Designing a minibinder against a Propionibacteriales transcriptional regulator domain protein

Target sequence: MSPLAHRLLLGQTSGRNLASGPHFGHYAAAWLATSYRGNVIEVQDIRLDPVSRRTWRGSDEIVLSRKEFDLVRALMERAGEVVTRDDLMRDVWHTTFWTSSKTIDVHLGWVRRKLGDDSRHPRLITTIRGEGLRFETEDRTR

Starting binder: QTLIEIILDSDSELTANQLQQIYVDIDKALKDIDDIDDIDFDDDDDDDGNGDEKIIKYFIIAYLEDQDATDEVFEFVRKNIF

All structures and changes in binding described here come from prediction, and none has been measured.

Q: What does Gln18→Glu + Gln67→Val do, in the binder's second and third helices?

A: The pair is predicted to be neutral. Neither position keeps a steady hold on the target, before or after. Elsewhere, binder Ile61 meets target Thr103, while binder Asp45 loses its salt bridge to target Lys102 and binder Asp66 slips from target Lys67 and His107. The starting design remains the current lead.

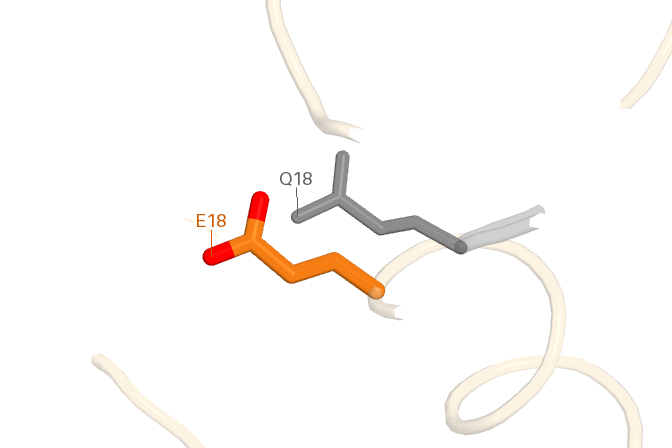
Gln18→Glu, with no target residue near enough to draw; close-ups show old side chains in gray, new ones in orange and target residues in blue. Throughout, dashed lines are the polar contacts of just the one model drawn; some don't hold up in repeat predictions, and the text doesn't count them.

Q: How does Tyr63→Lys fare in the binder's third helix?

A: It is predicted to weaken binding sharply and is dropped. Tyr63 only grazes target Trp110, yet with lysine the binder cannot be placed reliably. A positive charge may sit poorly beside that indole ring, or the tyrosine may support the binder's own fold.

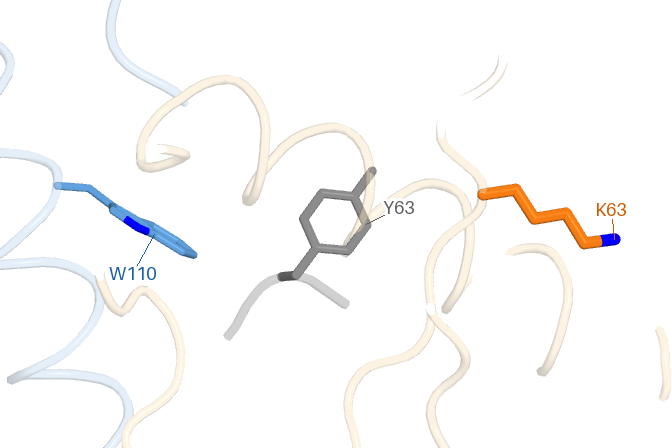
Tyr63→Lys laid onto the earlier pose, beside target Trp110.

Q: What follows from Asp43→Glu + Phe59→Tyr, in the binder's acidic loop and third helix?

A: The predicted effect is strongly negative, so neither swap is kept. Binder Asp43 forms a salt bridge with target Lys102, and Phe59 rests against target Trp110. The variant has no dependable binding arrangement. A longer acid could misplace the charge, or the added hydroxyl could be awkward in a nonpolar contact, but this step cannot separate them.

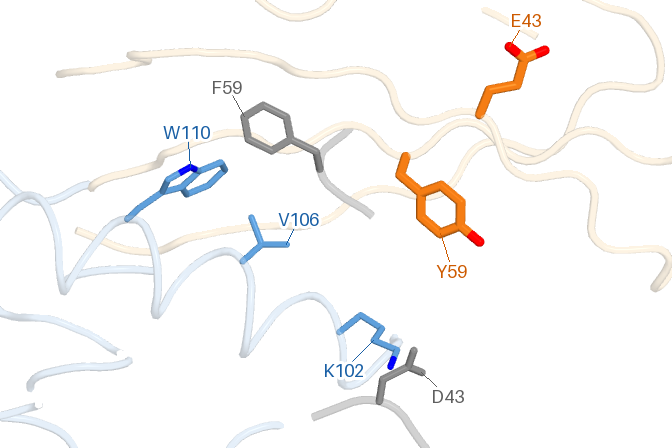
Asp43→Glu + Phe59→Tyr laid onto the earlier pose, with target Lys102, Val106 and Trp110.

Q: And Asp42→Val + Ala62→Val, in the same loop and helix?

A: Together they are predicted to be highly deleterious and are discarded. Binder Asp42 makes a salt bridge to target Arg85, leans on Arg129, and hydrogen bonds to Gly130's backbone and, through its own backbone, to Asp105. Binder Ala62 nestles against target Val106 and Trp110. Valine removes the charge at one site and may crowd the other; either could explain why the variant's placement becomes uncertain.

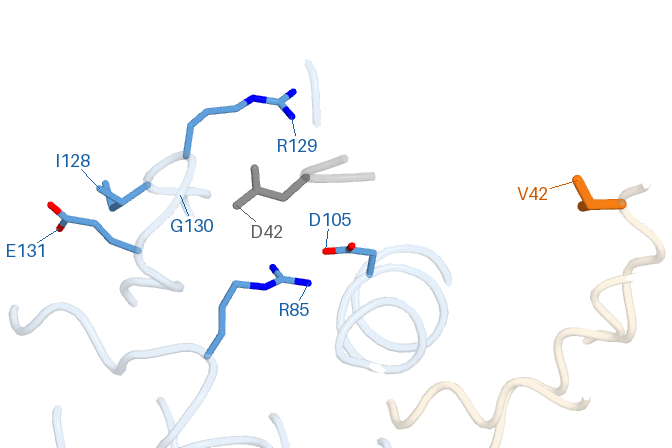
Asp42→Val laid onto the earlier pose, with target Arg85, Asp105, Arg129 and Gly130.

Q: What happens with Asp66→Ser + Asp68→Pro, around the end of the binder's third helix?

A: Binding is predicted to diminish greatly, and the current lead stands. Binder Asp66 hydrogen bonds to target Ser65 and His107, while Asp68 pairs with target Arg66. No trustworthy complex emerges for the variant. Serine does remove a negative charge near target Glu68, but any relief seems outweighed by lost polar contacts or by proline's constraint on the backbone.

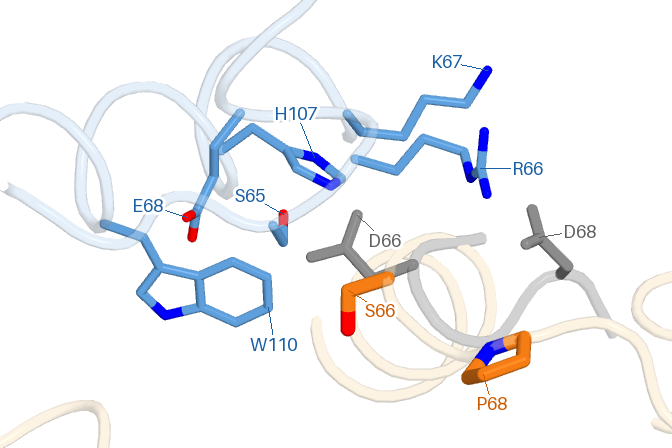
Asp66→Ser + Asp68→Pro, with target Ser65, Arg66, Glu68 and His107.

Q: How about Asp43→Tyr + Asp44→Glu, neighbors in the binder's acidic loop?

A: This pair is predicted to weaken binding severely and is set aside. Binder Asp44 has no lasting target contact, but tyrosine cannot reproduce Asp43's salt bridge to target Lys102. The model no longer settles on a complex. Both replacements of Asp43 have fared badly, hinting that the short acid matters, although each came with another swap.

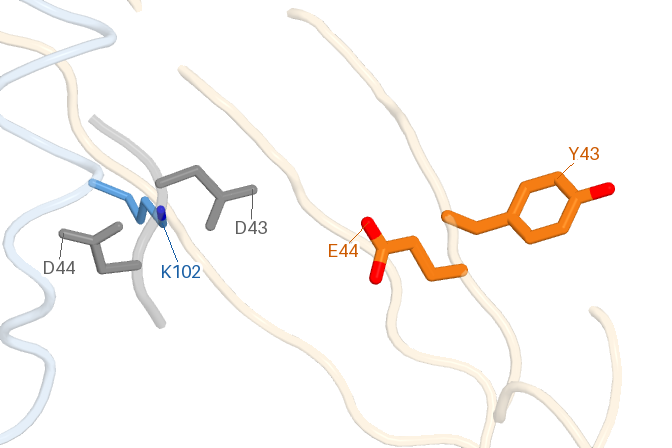
Asp43→Tyr + Asp44→Glu laid onto the earlier pose, near target Lys102.

Q: What comes of Ile55→Arg, in the binder's third helix?

A: It is predicted to boost binding, and this variant becomes the current lead. Neither side chain touches the target consistently, so the contacts do not explain the gain. Arginine might help indirectly by offsetting some of the binder's abundant negative charge.

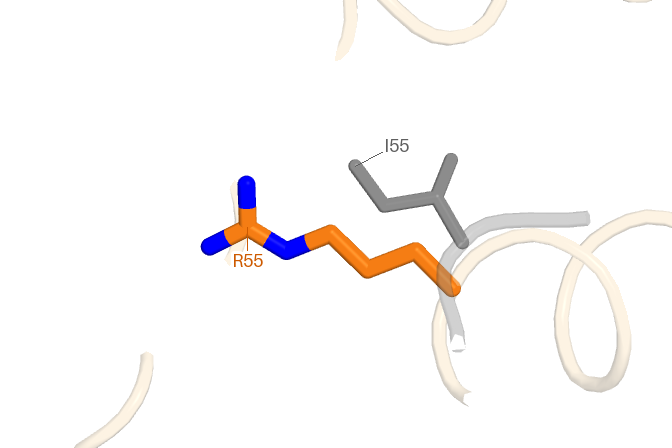
Ile55→Arg, with no target residue close enough to draw.

Q: What is the effect of Asp40→Glu + Ala62→Gly, in the binder's acidic loop and third helix?

A: The predicted effect is heavily negative, and both swaps are dropped. Binder Asp40 forms a salt bridge with target Arg129, and Ala62 fits against target Val106 and Trp110. The variant cannot be positioned with confidence. Glutamate shifts the charge outward, while glycine removes a methyl group and tends to destabilize helices, so either might be responsible.

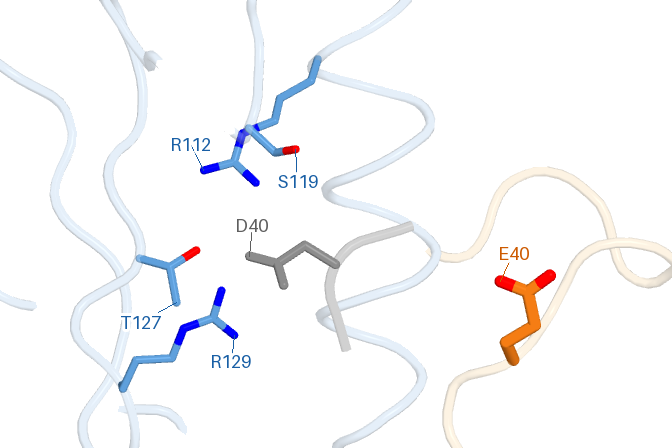
Asp40→Glu laid onto the earlier pose, with target Arg112, Ser119, Thr127 and Arg129.

Q: What about Phe74→Ile + Arg78→Gln, both in the binder's fourth helix?

A: The pair is predicted to strengthen binding and joins Arg55 in the current lead. The old side chains both lie against target Trp98; now Gln78 rests on target Thr99, which Ile74 just brushes. Binder Tyr58 and Ile61 also reach target Thr103, and Ala62 reaches target His107. Binder Phe41 gives up contacts with target Lys102 and Arg129, and Asp66 its hydrogen bond to His107. The smaller side chains may let the third helix seat more closely, though neither can be credited alone.

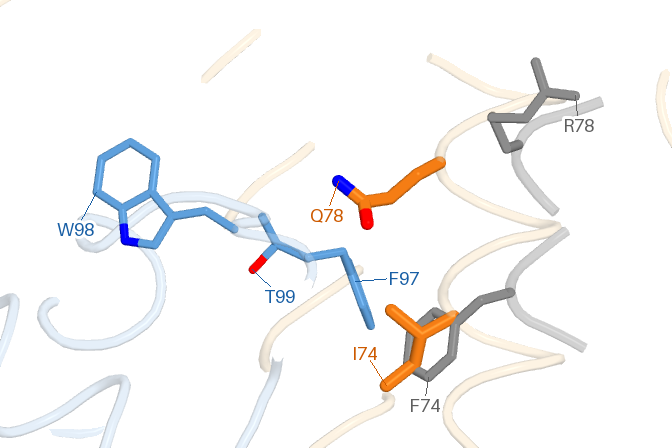
Phe74→Ile + Arg78→Gln, with target Phe97, Trp98 and Thr99.

Q: How does Ala29→Gln play out in the binder's second helix?

A: It is predicted to be strongly deleterious and is not kept. Neither residue makes steady target contact. Binder Tyr63 loses touch with target Trp110, although binder Phe41 and Asp66 regain hydrogen bonds to target Arg129 and His107. These shifts hardly explain so large a loss; perhaps glutamine disturbs the packing of the binder's helices.

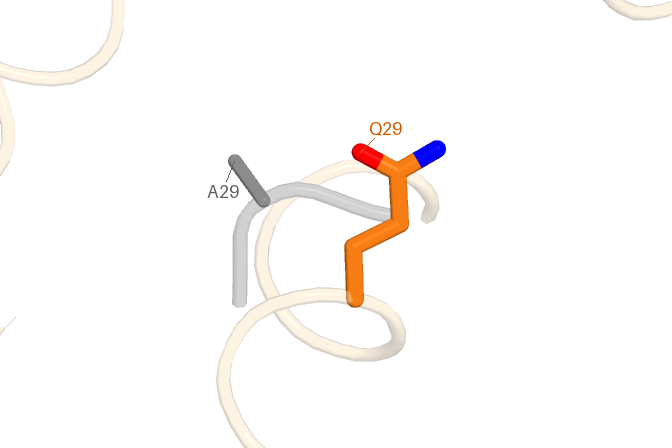
Ala29→Gln with the old binder laid onto the new pose and no target residue near enough to draw.

Q: And Ala29→Gln + Asp44→Glu, which adds a swap in the binder's acidic loop?

A: The pair is predicted to diminish binding, though less than Gln29 alone, and is dropped. Gln29 still stays clear of the target, and binder Tyr63 again leaves target Trp110. Where binder Asp44 skims target Lys102 and Gly130, the longer Glu44 lies against Arg129 and hydrogen bonds to Gly130's backbone. That reach may recover part of the loss.

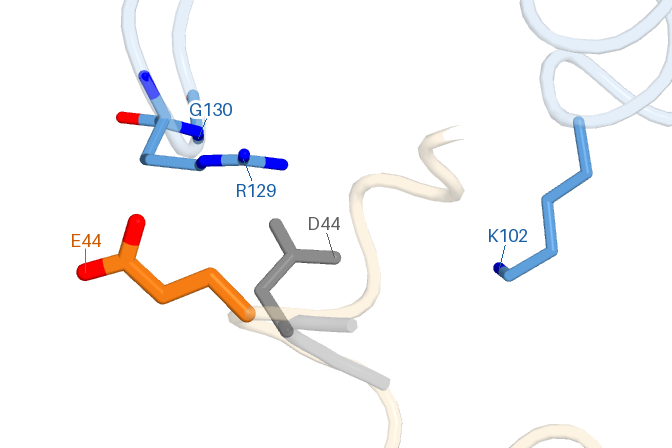
Asp44→Glu, with target Lys102, Arg129 and Gly130.

Q: What does Asp42→Glu do by itself in the binder's acidic loop?

A: Its predicted effect is negligible, so the current lead keeps Asp42. Glutamate preserves the salt bridge to target Arg85 and the backbone hydrogen bond to Asp105, but loses the contacts with Arg129 and Gly130. Binder Asp66 meanwhile recovers its hydrogen bond to target His107. Keeping the charge beside Arg85 appears to matter more than side-chain length.

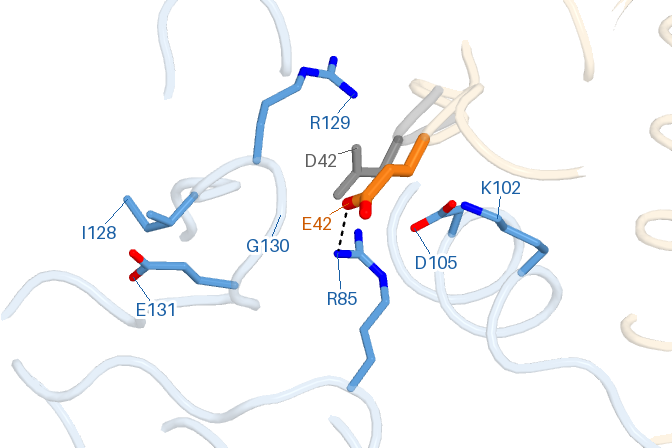
Asp42→Glu, with target Arg85, Asp105, Arg129 and Gly130.

Q: Where does Glu65→Ser + Asp66→Thr take the design, late in the binder's third helix?

A: Binding is predicted to weaken drastically, and the swaps are discarded. In the current lead, binder Glu65 hydrogen bonds to target Trp93 and His107, while Asp66 bonds to target Ser65 and lies against His107 and Trp110. The variant finds no convincing placement. Short hydroxyl side chains probably cannot match the reach and hydrogen bonding of these carboxylates.

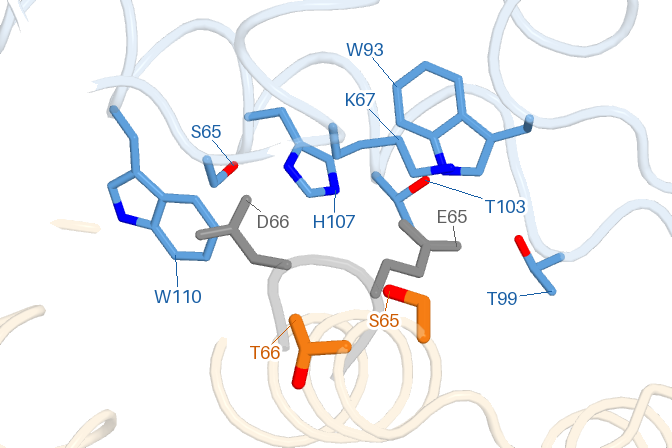
Glu65→Ser + Asp66→Thr laid onto the earlier pose, with target Ser65, Trp93, His107 and Trp110.

Q: What results from Asp35→Phe + Glu75→Gln, in the binder's second and fourth helices?

A: The combination is predicted to be beneficial and is carried into the current lead. Binder Asp35 offers a salt bridge to target Arg113, whereas Phe35 spreads across Gly109, Trp110 and Arg113. Glycine's lack of a side chain plausibly leaves room for the ring, and binder Asp32 takes over the salt bridge. Gln75 lightly touches target Phe97, where Glu75 had no steady partner. The added packing is an appealing explanation, but neither swap is tested alone.

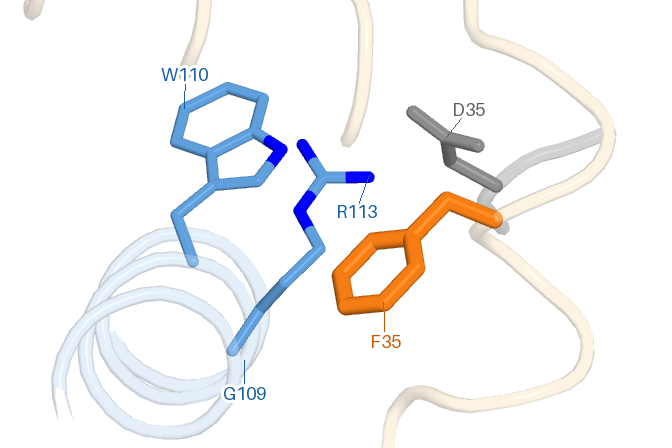
Asp35→Phe, with target Gly109, Trp110 and Arg113.

Q: What about Thr70→Ser, in the loop after the binder's third helix?

A: It is predicted to leave binding essentially unchanged, and Thr70 stays. Neither side chain engages the target steadily, so losing a methyl group here seems to matter little.

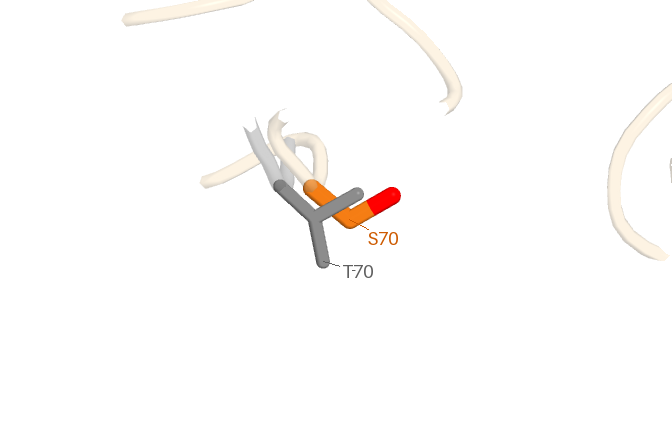
Thr70→Ser, with no target residue close enough to draw.

Q: How does Asp42→Glu + Phe59→Leu fare, in the binder's acidic loop and third helix?

A: The predicted effect is sharply negative, leaving the current lead in place. Binder Asp42 holds its network around target Arg85, and Phe59 covers target Val106 and Trp110; the variant's position is unresolved. Since Glu42 alone was tolerated in an earlier lead, suspicion falls on leucine, which lacks phenylalanine's broad, flat face.

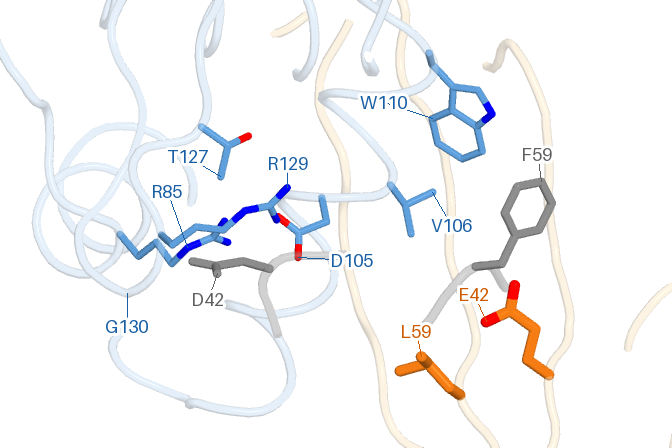
Asp42→Glu + Phe59→Leu laid onto the earlier pose, with target Arg85, Val106, Trp110 and Arg129.

Q: What does Ala29→Gln do now that Phe35 shares its helix in the binder?

A: It is again predicted to diminish binding greatly and is dropped. Gln29 now grazes target Trp110, which alanine does not. Binder Ile61 and Ala62 lose touch with target Thr103 and His107, respectively, while binder Asp42 gains a salt bridge to target Arg129. Every variant with Gln29 fares worse, suggesting that its bulk indirectly upsets the fit.

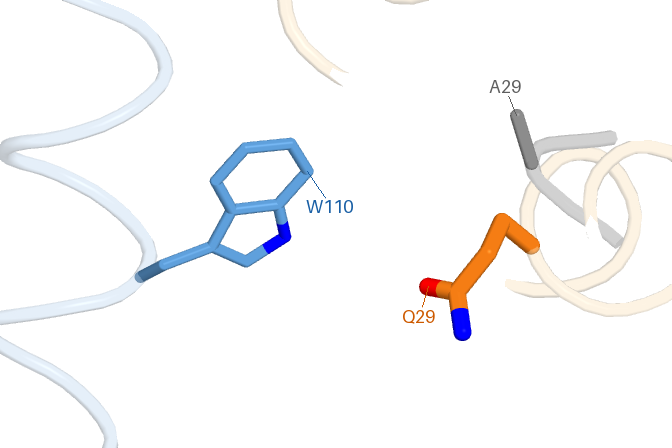
Ala29→Gln, beside target Trp110.

Q: What happens with Phe41→Leu + Ala62→Gly, in the binder's acidic loop and third helix?

A: The pair is predicted to be very deleterious and is not kept. Binder Phe41 lies on target Asp105 and Val106, whereas Leu41 meets Lys102 and makes a backbone hydrogen bond to Arg129. Binder Ala62 fits among target Thr103, Val106, His107 and Trp110, but glycine loses Val106 and only skims the rest. Binder Phe35 also lifts off target Gly109 and Trp110. Together, the smaller residues seem to hollow out the interface.

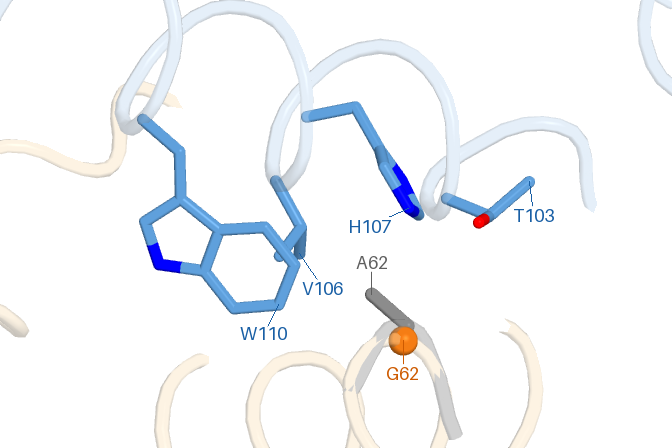
Ala62→Gly, with target Thr103, Val106, His107 and Trp110.

The best design overall carries Asp35→Phe + Ile55→Arg + Phe74→Ile + Glu75→Gln + Arg78→Gln. It is predicted to bind far better than the starting design, and its interface is modelled with confidence.

Final binder: QTLIEIILDSDSELTANQLQQIYVDIDKALKDIDFIDDIDFDDDDDDDGNGDEKRIKYFIIAYLEDQDATDEVIQFVQKNIF

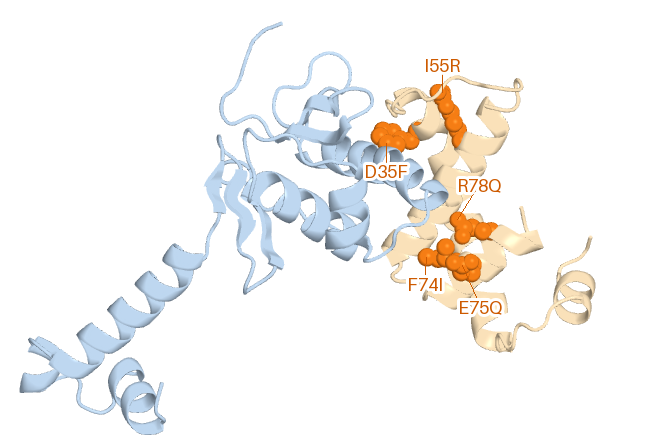
The final complex, with the target pale blue, the binder pale orange and side chains that differ from the start as orange spheres.

The predictions favor a binder that covers the target helix bearing Thr103, Val106 and Trp110 with close-fitting, mostly nonpolar side chains. That means phenylalanine at binder positions 35, 41 and 59, tyrosine at 58 and 63, isoleucine at 39 and 61, and a small alanine at 62. Around this patch they favor acids: binder Asp32 for target Arg113, Asp40 for Arg129, Asp or Glu at 42 for Arg85, and Asp68 for Arg66. Binder Glu65 and Asp66 supply hydrogen bonds to target Trp93, His107 and Ser65.

The predictions also favor arginine at binder position 55, away from the target, and Ile74 with Gln78 near target Thr99. They disfavor glutamine at binder position 29 and lysine at 63. With less certainty, because those swaps came in pairs, they argue against shrinking Phe41 or Phe59, resizing Ala62, replacing Asp43, or stripping the charge from binder positions 42, 65, 66 and 68.